Designing a nanobody against a DUF357 domain-containing protein

This site mixes tyrosine rings with acidic and basic side chains across a helical surface. A binder has to cover the rings while finding partners for the polar groups it takes out of water. The target is a DUF357 domain-containing protein from a Candidatus Bathyarchaeota archaeon, and the binder is a nanobody (VHH).

Target sequence: MGWEDDKMKMESLIEKYVQKTEAVLKKIELAEKPVFDSSKIDEVVNEAKRYLEDAKYYLSKRRLETSLASVAYSEGLLDALRMLDLVKFEW

Starting nanobody: QVQLVESGGALVQPGGSLRLSCAASGFTSSIVVMRWYRQAPGKEREWVAGIFLYDGGTSYEDSVEGRFTISRDDARNTVYLQMNSLKPEDTAVYYCAAAEGYFPPDDKLYWGQGTQVTVSS

Here is the predicted structure of the unmutated complex.
């Protein structure tokens, strides 16, 4: 697959995620009585760790866009927990 | 459509070893990474290990690194999890997962049915 084909796939992928996120935001509803237990918090932290390890792998392969997206997602998961006071840390 | 079938779960004593298998079938050419997750009683599912099919690169969650090894047999479309030095806290249903994409969030995931591992004296 050539370089230009990879770039076109990246733009199409971004458009797909933008459209998906816009659709979610139109449908999002606040849960009436949300329940946050330690198991659910641990699950989110574990997924953040997984995305971080993926980012390290992609960086080692010089897949810079993929690596950046993965670490940004990892940080987003952790920051959402911090903003909700469900975990404690400082950047 | 991709189908994943895990096998090899069993009851083992602490300190023992076990090897899990995940056989993939169907339209597998688009799969880029295979992973193991586990779900202990009363807990949510957690990632354990992954193998990137392009070059066989591996990654592990901290609590299993050095004890667990993920590997593959491309001829059989099968991924393995070798589990050594098993502890009671490794007790869980182990799930195989496959992803079609590299970009988060993982958009197209396939899951197996799970296989039970119990570590007890």
């Amino acid at each position: 697959m050539g370089w230009e084909d990879d770039k076109m796939k990246m733009e199409s992928l971004i458009e797909k995620y933008v459209q998906k996120t816009e659709a979610v935001l139109k449908k999002i509803e606040l849960a009436e009585k949300p329940v946050f237990d330690s198991s659910k918090i641990d699950e989110v932290v574990n997924e953040a760790k997984r995305y971080l390890e993926d980012a390290k792998y992609y960086l080692s392969k010089r897949r810079l866009e993929t690596s950046l997206a993965s670490v940004a997602y990892s940080e987003g998961l952790l920051d959402a927990l911090r903003m909700l006071d469900l975990v404690k840390f400082e950047w | 459509q991709v189908q994943l079938v895990e096998s090899g779960g069993a009851l083992v004593q602490p300190g023992g070893s076990l090897r899990l298998s995940c056989a993939a079938s169907g339209f597998t050419s688009s799969i880029v990474v295979m992973r193991w997750y586990r779900q202990a009683p009363g807990k949510e599912r957690e990632w354990v290990a992954g193998i990137f099919l392009y070059d066989g690169g591996t990654s592990y969650e901290d609590s299993v690194e050095g004890r667990f090894t993920i590997s593959r047999d491309d001829a059989r479309n099968t991924v393995y999890l070798q589990m050594n030095s098993l502890k009671p806290e490794d007790t869980a249903v182990y799930y195989c997962a496959a992803a079609e994409g590299y970009f988060p969030p993982d958009d197209k995931l396939y899951w197996g049915q799970g296989t039970q591992v119990t570590v007890s004296s």

All structures and outcomes here are computed predictions, untested by experiment. Numbering is sequential along each chain, with no antibody scheme applied. Each variant changes the working design, meaning the best nanobody so far, and is compared with it.

1. With D55V and P104F, this binder is predicted to grip the target far worse. In CDR2, D55 hydrogen-bonds to target Y57 and forms a salt bridge with target K61, while P104 in CDR3 nestles against target Y51, A69, S70 and Y73. Valine cannot make those polar bonds, and phenylalanine needs more room than proline. No reliable pose emerges, and either change could be responsible.

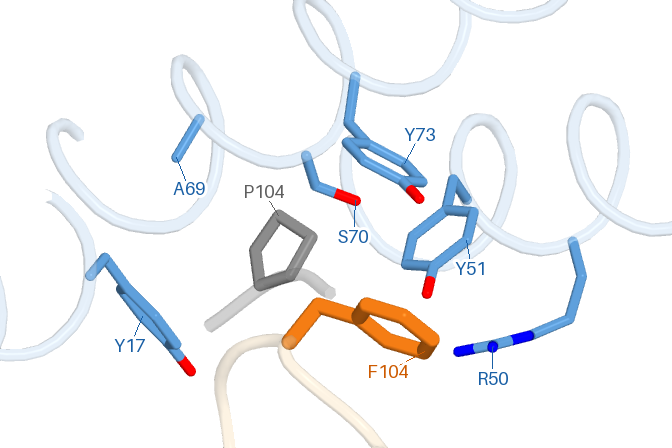
P104F overlaid on the earlier pose, with the old side chain gray, the new one orange, and target Y17, R50, Y51, A69, S70 and Y73 blue. The close-ups each come from a single predicted structure, whose polar contacts are dashed; some don't hold up in repeat predictions, and the text doesn't count them.

2. The short version for R35Q plus G57D: likely much worse binding. R35 in CDR1 lies against target R50 and pairs with target D54, whereas G57 in CDR2 only grazes target Y57. Glutamine gives up the charge pairing, and aspartate adds charge where there was no side chain. The complex is too uncertain to show which matters.

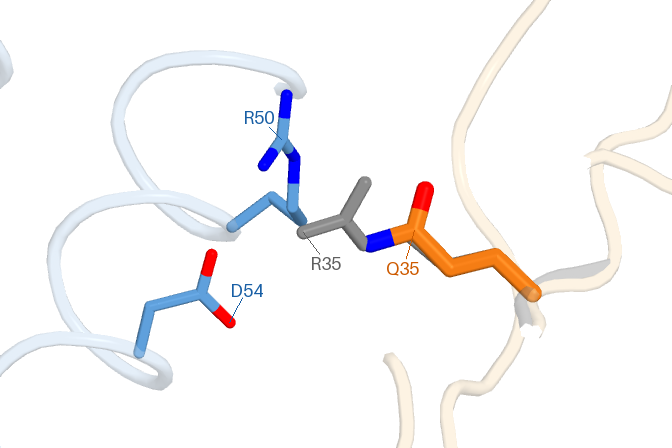
R35Q overlaid on the earlier pose, beside target R50 and D54.

3. The R35A and F103Y substitutions sharply reduce predicted affinity. Alanine cannot bridge to target D54. F103 in CDR3 touches target M10, L13, Y17 and T66, a fairly greasy patch where an added hydroxyl might lack a partner. That remains a guess, since the changes come together and the binder cannot be placed reliably.

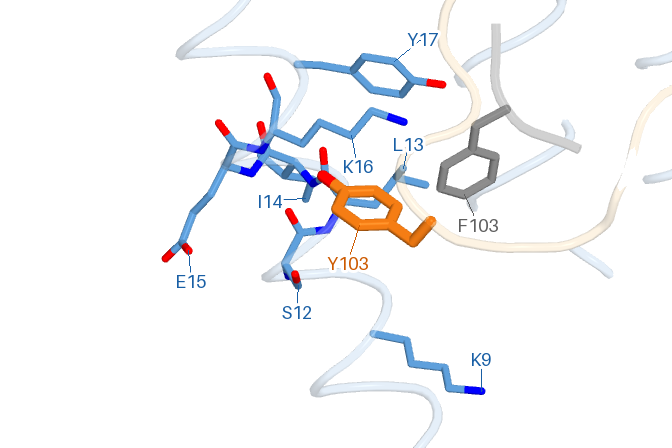
F103Y overlaid on the earlier pose, near target K9, S12, L13, I14, E15, K16 and Y17.

4. Set against the working design, the Y102W variant is predicted to bind far worse. Y102 in CDR3 rests on target Y58 and shares a backbone hydrogen bond with it. Tryptophan is still aromatic, so its larger ring or missing hydroxyl may be the trouble, though there is no trustworthy pose to check.

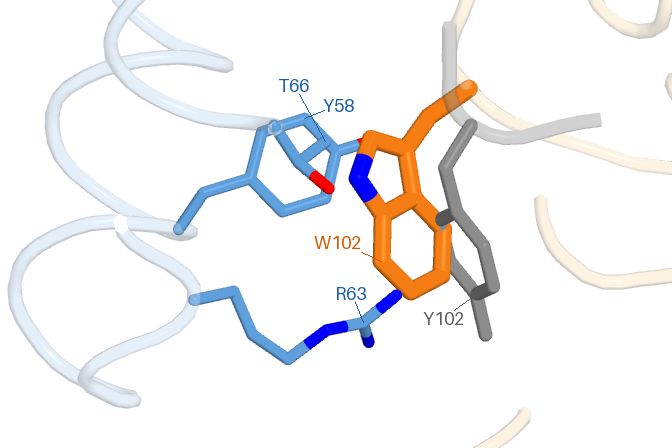
Y102W overlaid on the earlier pose, near target Y58, R63 and T66.

5. Note that R35Y with F52L is expected to weaken the complex greatly. Position 35 again loses the charge that pairs with target D54. In CDR2, leucine replaces a flat ring lying against target D54, Y57 and Y58. Either loss could explain why the model finds no convincing arrangement.

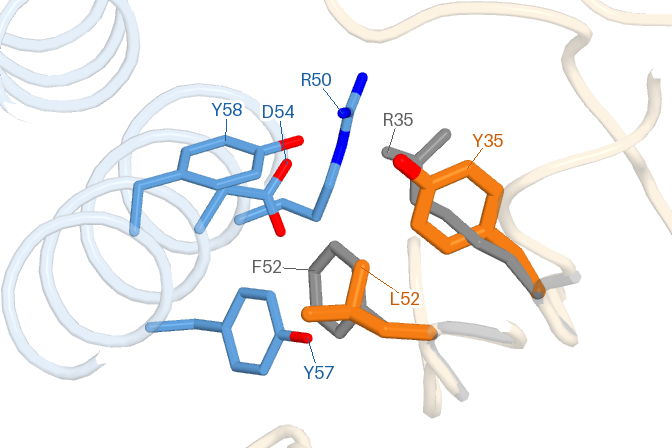
F52L and R35Y overlaid on the earlier pose, with target R50, D54, Y57 and Y58.

6. Think of F52Y plus P104H as roughly neutral for predicted binding. Y52 gains a hydrogen bond to target D54, but H104 touches only target Y17, leaving the patch that proline covered. Binder Y37 also loses its hydrogen bonds to target E47 and R50, while binder F103 and D106 pick up contacts with target Y51 and K20, respectively. Gains and losses may cancel, and the start remains the working design.

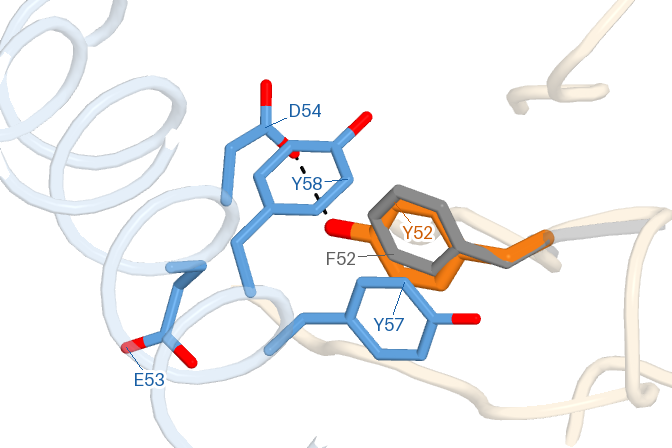
F52Y beside target E53, D54, Y57 and Y58.

7. With D55I, the modelled grip on the target is far worse. Isoleucine can replace neither the hydrogen bond to target Y57 nor the salt bridge to target K61, and no dependable pose results. This suggests that losing the aspartate could have been enough to sink variant 1 as well.

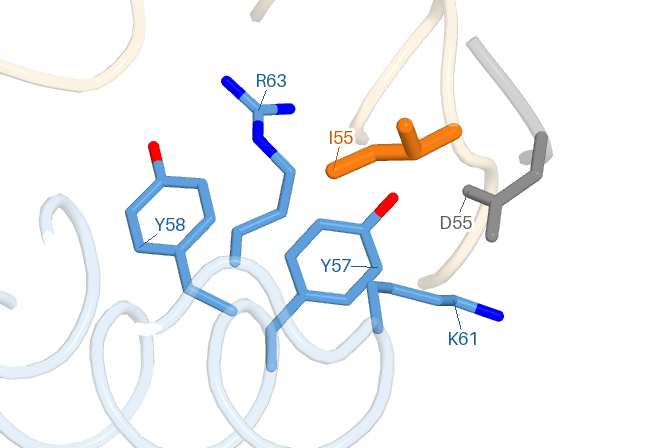
D55I overlaid on the earlier pose, near target Y57, Y58, K61 and R63.

8. The short version for F52Y alone: likely better binding. The ring still lies against target D54 and Y57, and its new hydroxyl hydrogen-bonds to that aspartate, plausibly giving a covered carboxylate a partner. By comparison, P104H appears to have cancelled this benefit in variant 6. F52Y joins the working design.

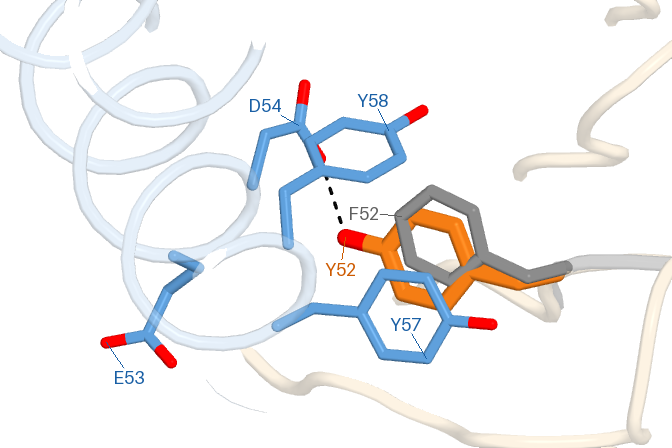
F52Y with target E53, D54, Y57 and Y58.

9. The R35T substitution greatly reduces predicted affinity. Arginine reaches target D54 and lies along target R50, whereas the short threonine keeps no stable contact. With position 35 changed alone, the salt bridge and packing appear to outweigh any repulsion between the two arginines.

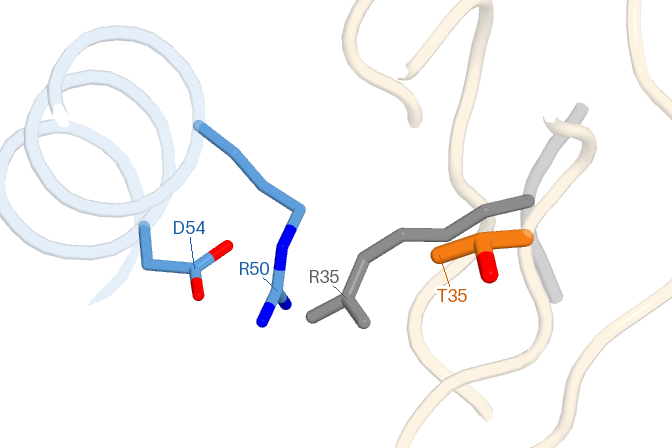
R35T beside target R50 and D54.

10. Compared with the working design, the variant carrying G57Q and P105Y is computed to bind far worse. Q57 now leans on target Y57, and Y105 in CDR3 touches target Y17 and Y73 just as proline did. Binder W47 loses contact with target E53, but the contacts hardly explain so large a drop. Replacing glycine or proline may disturb loop shape.

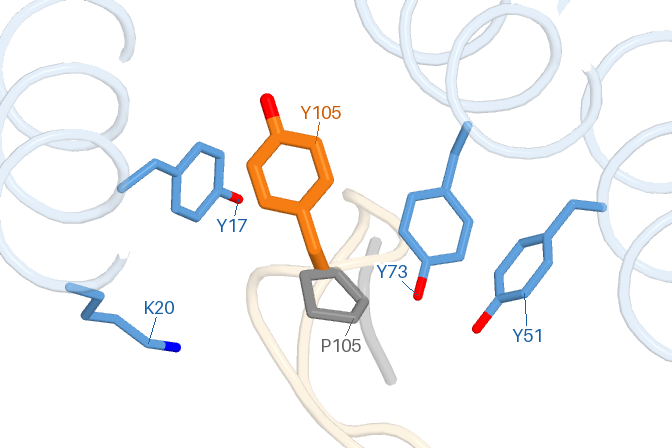
P105Y among target Y17, K20, Y51 and Y73.

11. Note that Y54M with D107E is expected to strengthen the complex. In CDR2, Y54 only brushes target Y57, while the flexible methionine settles against target Y57 and K61. In CDR3, D107 by now just skims target K20. Glutamate, one carbon longer, forms a salt bridge with target R50 and both touches and hydrogen-bonds to target Y51. Binder D106 also gains a hydrogen bond to target Y17. The credit cannot be divided, and both changes are carried forward.

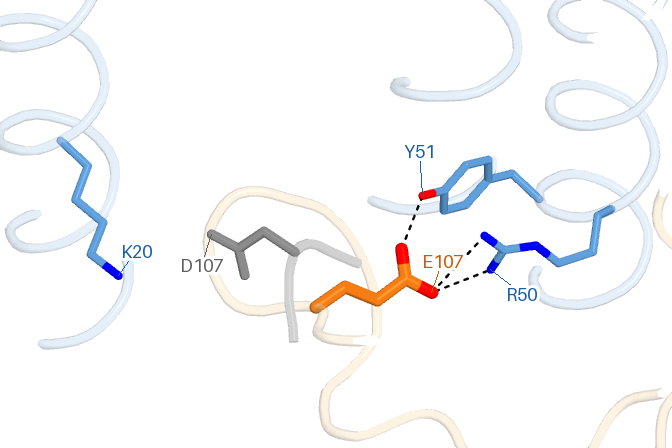
D107E near target K20, R50 and Y51.

12. Think of E107L as a major downgrade to predicted binding. Leucine offers similar bulk but no carboxylate for target R50 and Y51, and the binder's placement becomes uncertain. The polar bonds at this position probably matter more than filling the space.

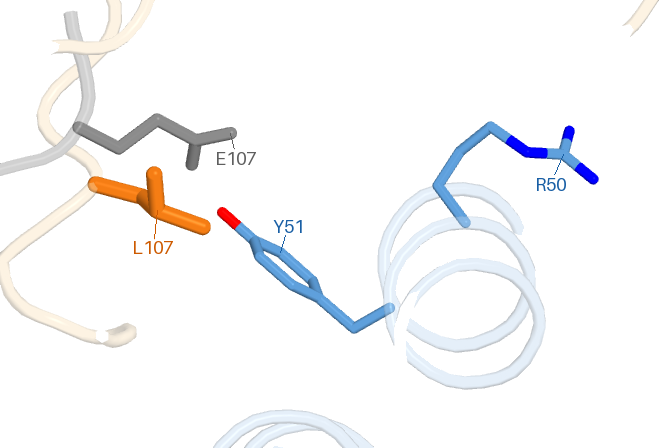
E107L overlaid on the earlier pose, beside target R50 and Y51.

13. With P104F and P105L, the binder is predicted to hold the target less well. F104 keeps proline's contacts with target Y51 and Y73, and L105 keeps those with target Y17 and K20, adding a backbone hydrogen bond to the lysine. Elsewhere, binder Y37 loses its hydrogen bond to target E47, and binder E107 moves near the like-charged target D54. The prolines may help by holding CDR3 in shape.

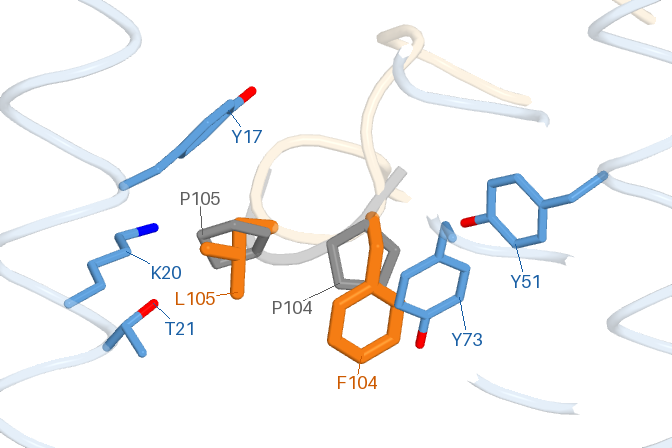
P104F and P105L among target Y17, K20, T21, Y51 and Y73.

14. The short version for Y102Q plus D106F: likely worse binding. In the working design, Y102 rests on target Y58 and T66 and hydrogen-bonds to target R63, while glutamine scarcely reaches the surface. D106 pairs with target K16 and K20 and hydrogen-bonds to target Y17. Phenylalanine touches target Y17 and K20 but makes none of those bonds. Both losses may contribute.

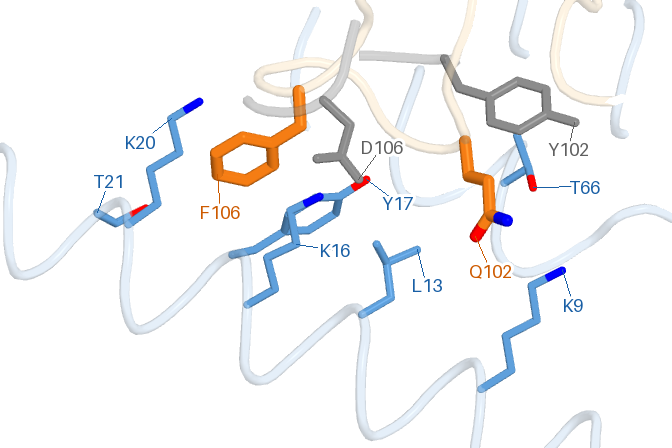
Y102Q and D106F with target K9, L13, K16, Y17, K20, T21 and T66.

15. The Y52V substitution cuts predicted affinity severely. Valine has neither the hydroxyl for target D54 nor the ring that covers target Y57 and Y58, and the model settles on no clear pose. Together with variant 8, this suggests that both parts of the tyrosine are useful.

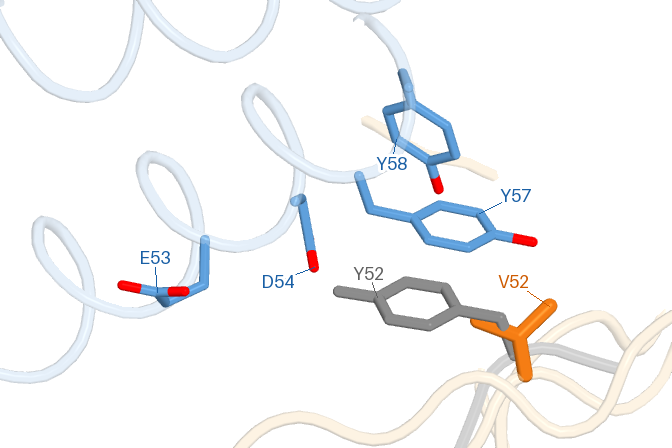
Y52V overlaid on the earlier pose, near target E53, D54, Y57 and Y58.

16. Weighed against the working design, the D106G variant is predicted to bind worse. Glycine gives up the salt bridges to target K16 and K20 and the hydrogen bond to target Y17, leaving only glancing contact. Since phenylalanine here also accompanies a decline, the missing carboxylate is a plausible common cause, though glycine may loosen the loop too.

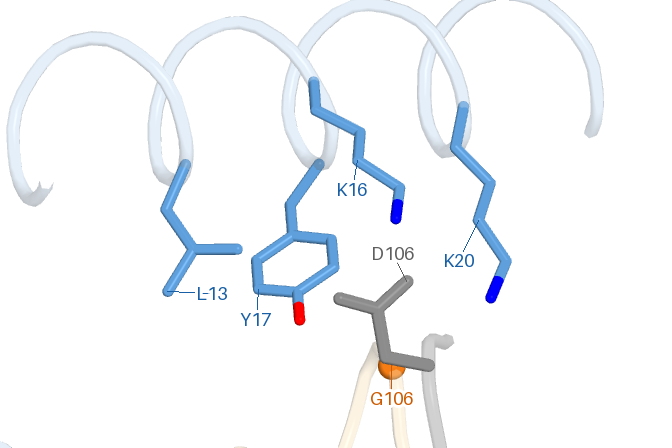
D106G near target L13, K16, Y17 and K20.

The best design overall is variant 11, which carries F52Y, Y54M and D107E. It is predicted to bind far better than the start, with moderate confidence in the modelled interface.

Final nanobody: QVQLVESGGALVQPGGSLRLSCAASGFTSSIVVMRWYRQAPGKEREWVAGIYLMDGGTSYEDSVEGRFTISRDDARNTVYLQMNSLKPEDTAVYYCAAAEGYFPPDEKLYWGQGTQVTVSS

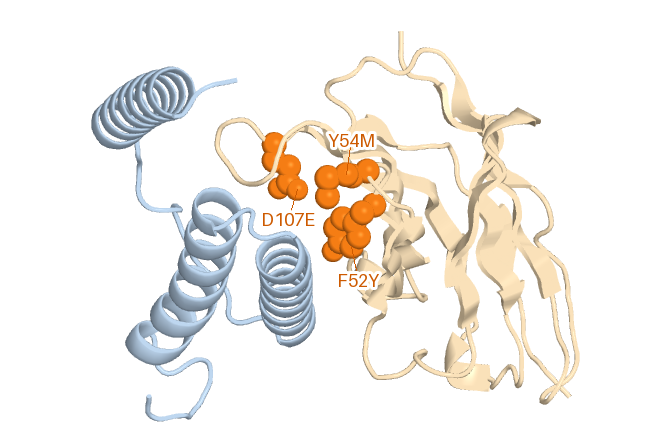
The whole final complex, with the target pale blue, the binder pale orange and the side chains that differ from the start as orange spheres.

For this target, the predictions favor a binder that matches charges locally. That means arginine at binder position 35 for target D54, aspartate at 55 for target K61, aspartate at 106 for target K16 and K20, and glutamate at 107 for target R50. Against the target's tyrosines, they favor binder Y52 with its ring and hydroxyl, a flexible M54 (tested only alongside E107), and the CDR3 run of Y102, F103, P104 and P105. Binder framework residues Y37, E44, E46, W47 and E61 also make contact, but no variant tests them.

The predictions argue against trading the paired charges for neutral or greasy side chains, removing the ring at binder position 52, or enlarging the one at 102. Bulky replacements for the CDR3 prolines also look unfavorable, although that evidence comes only from combined changes.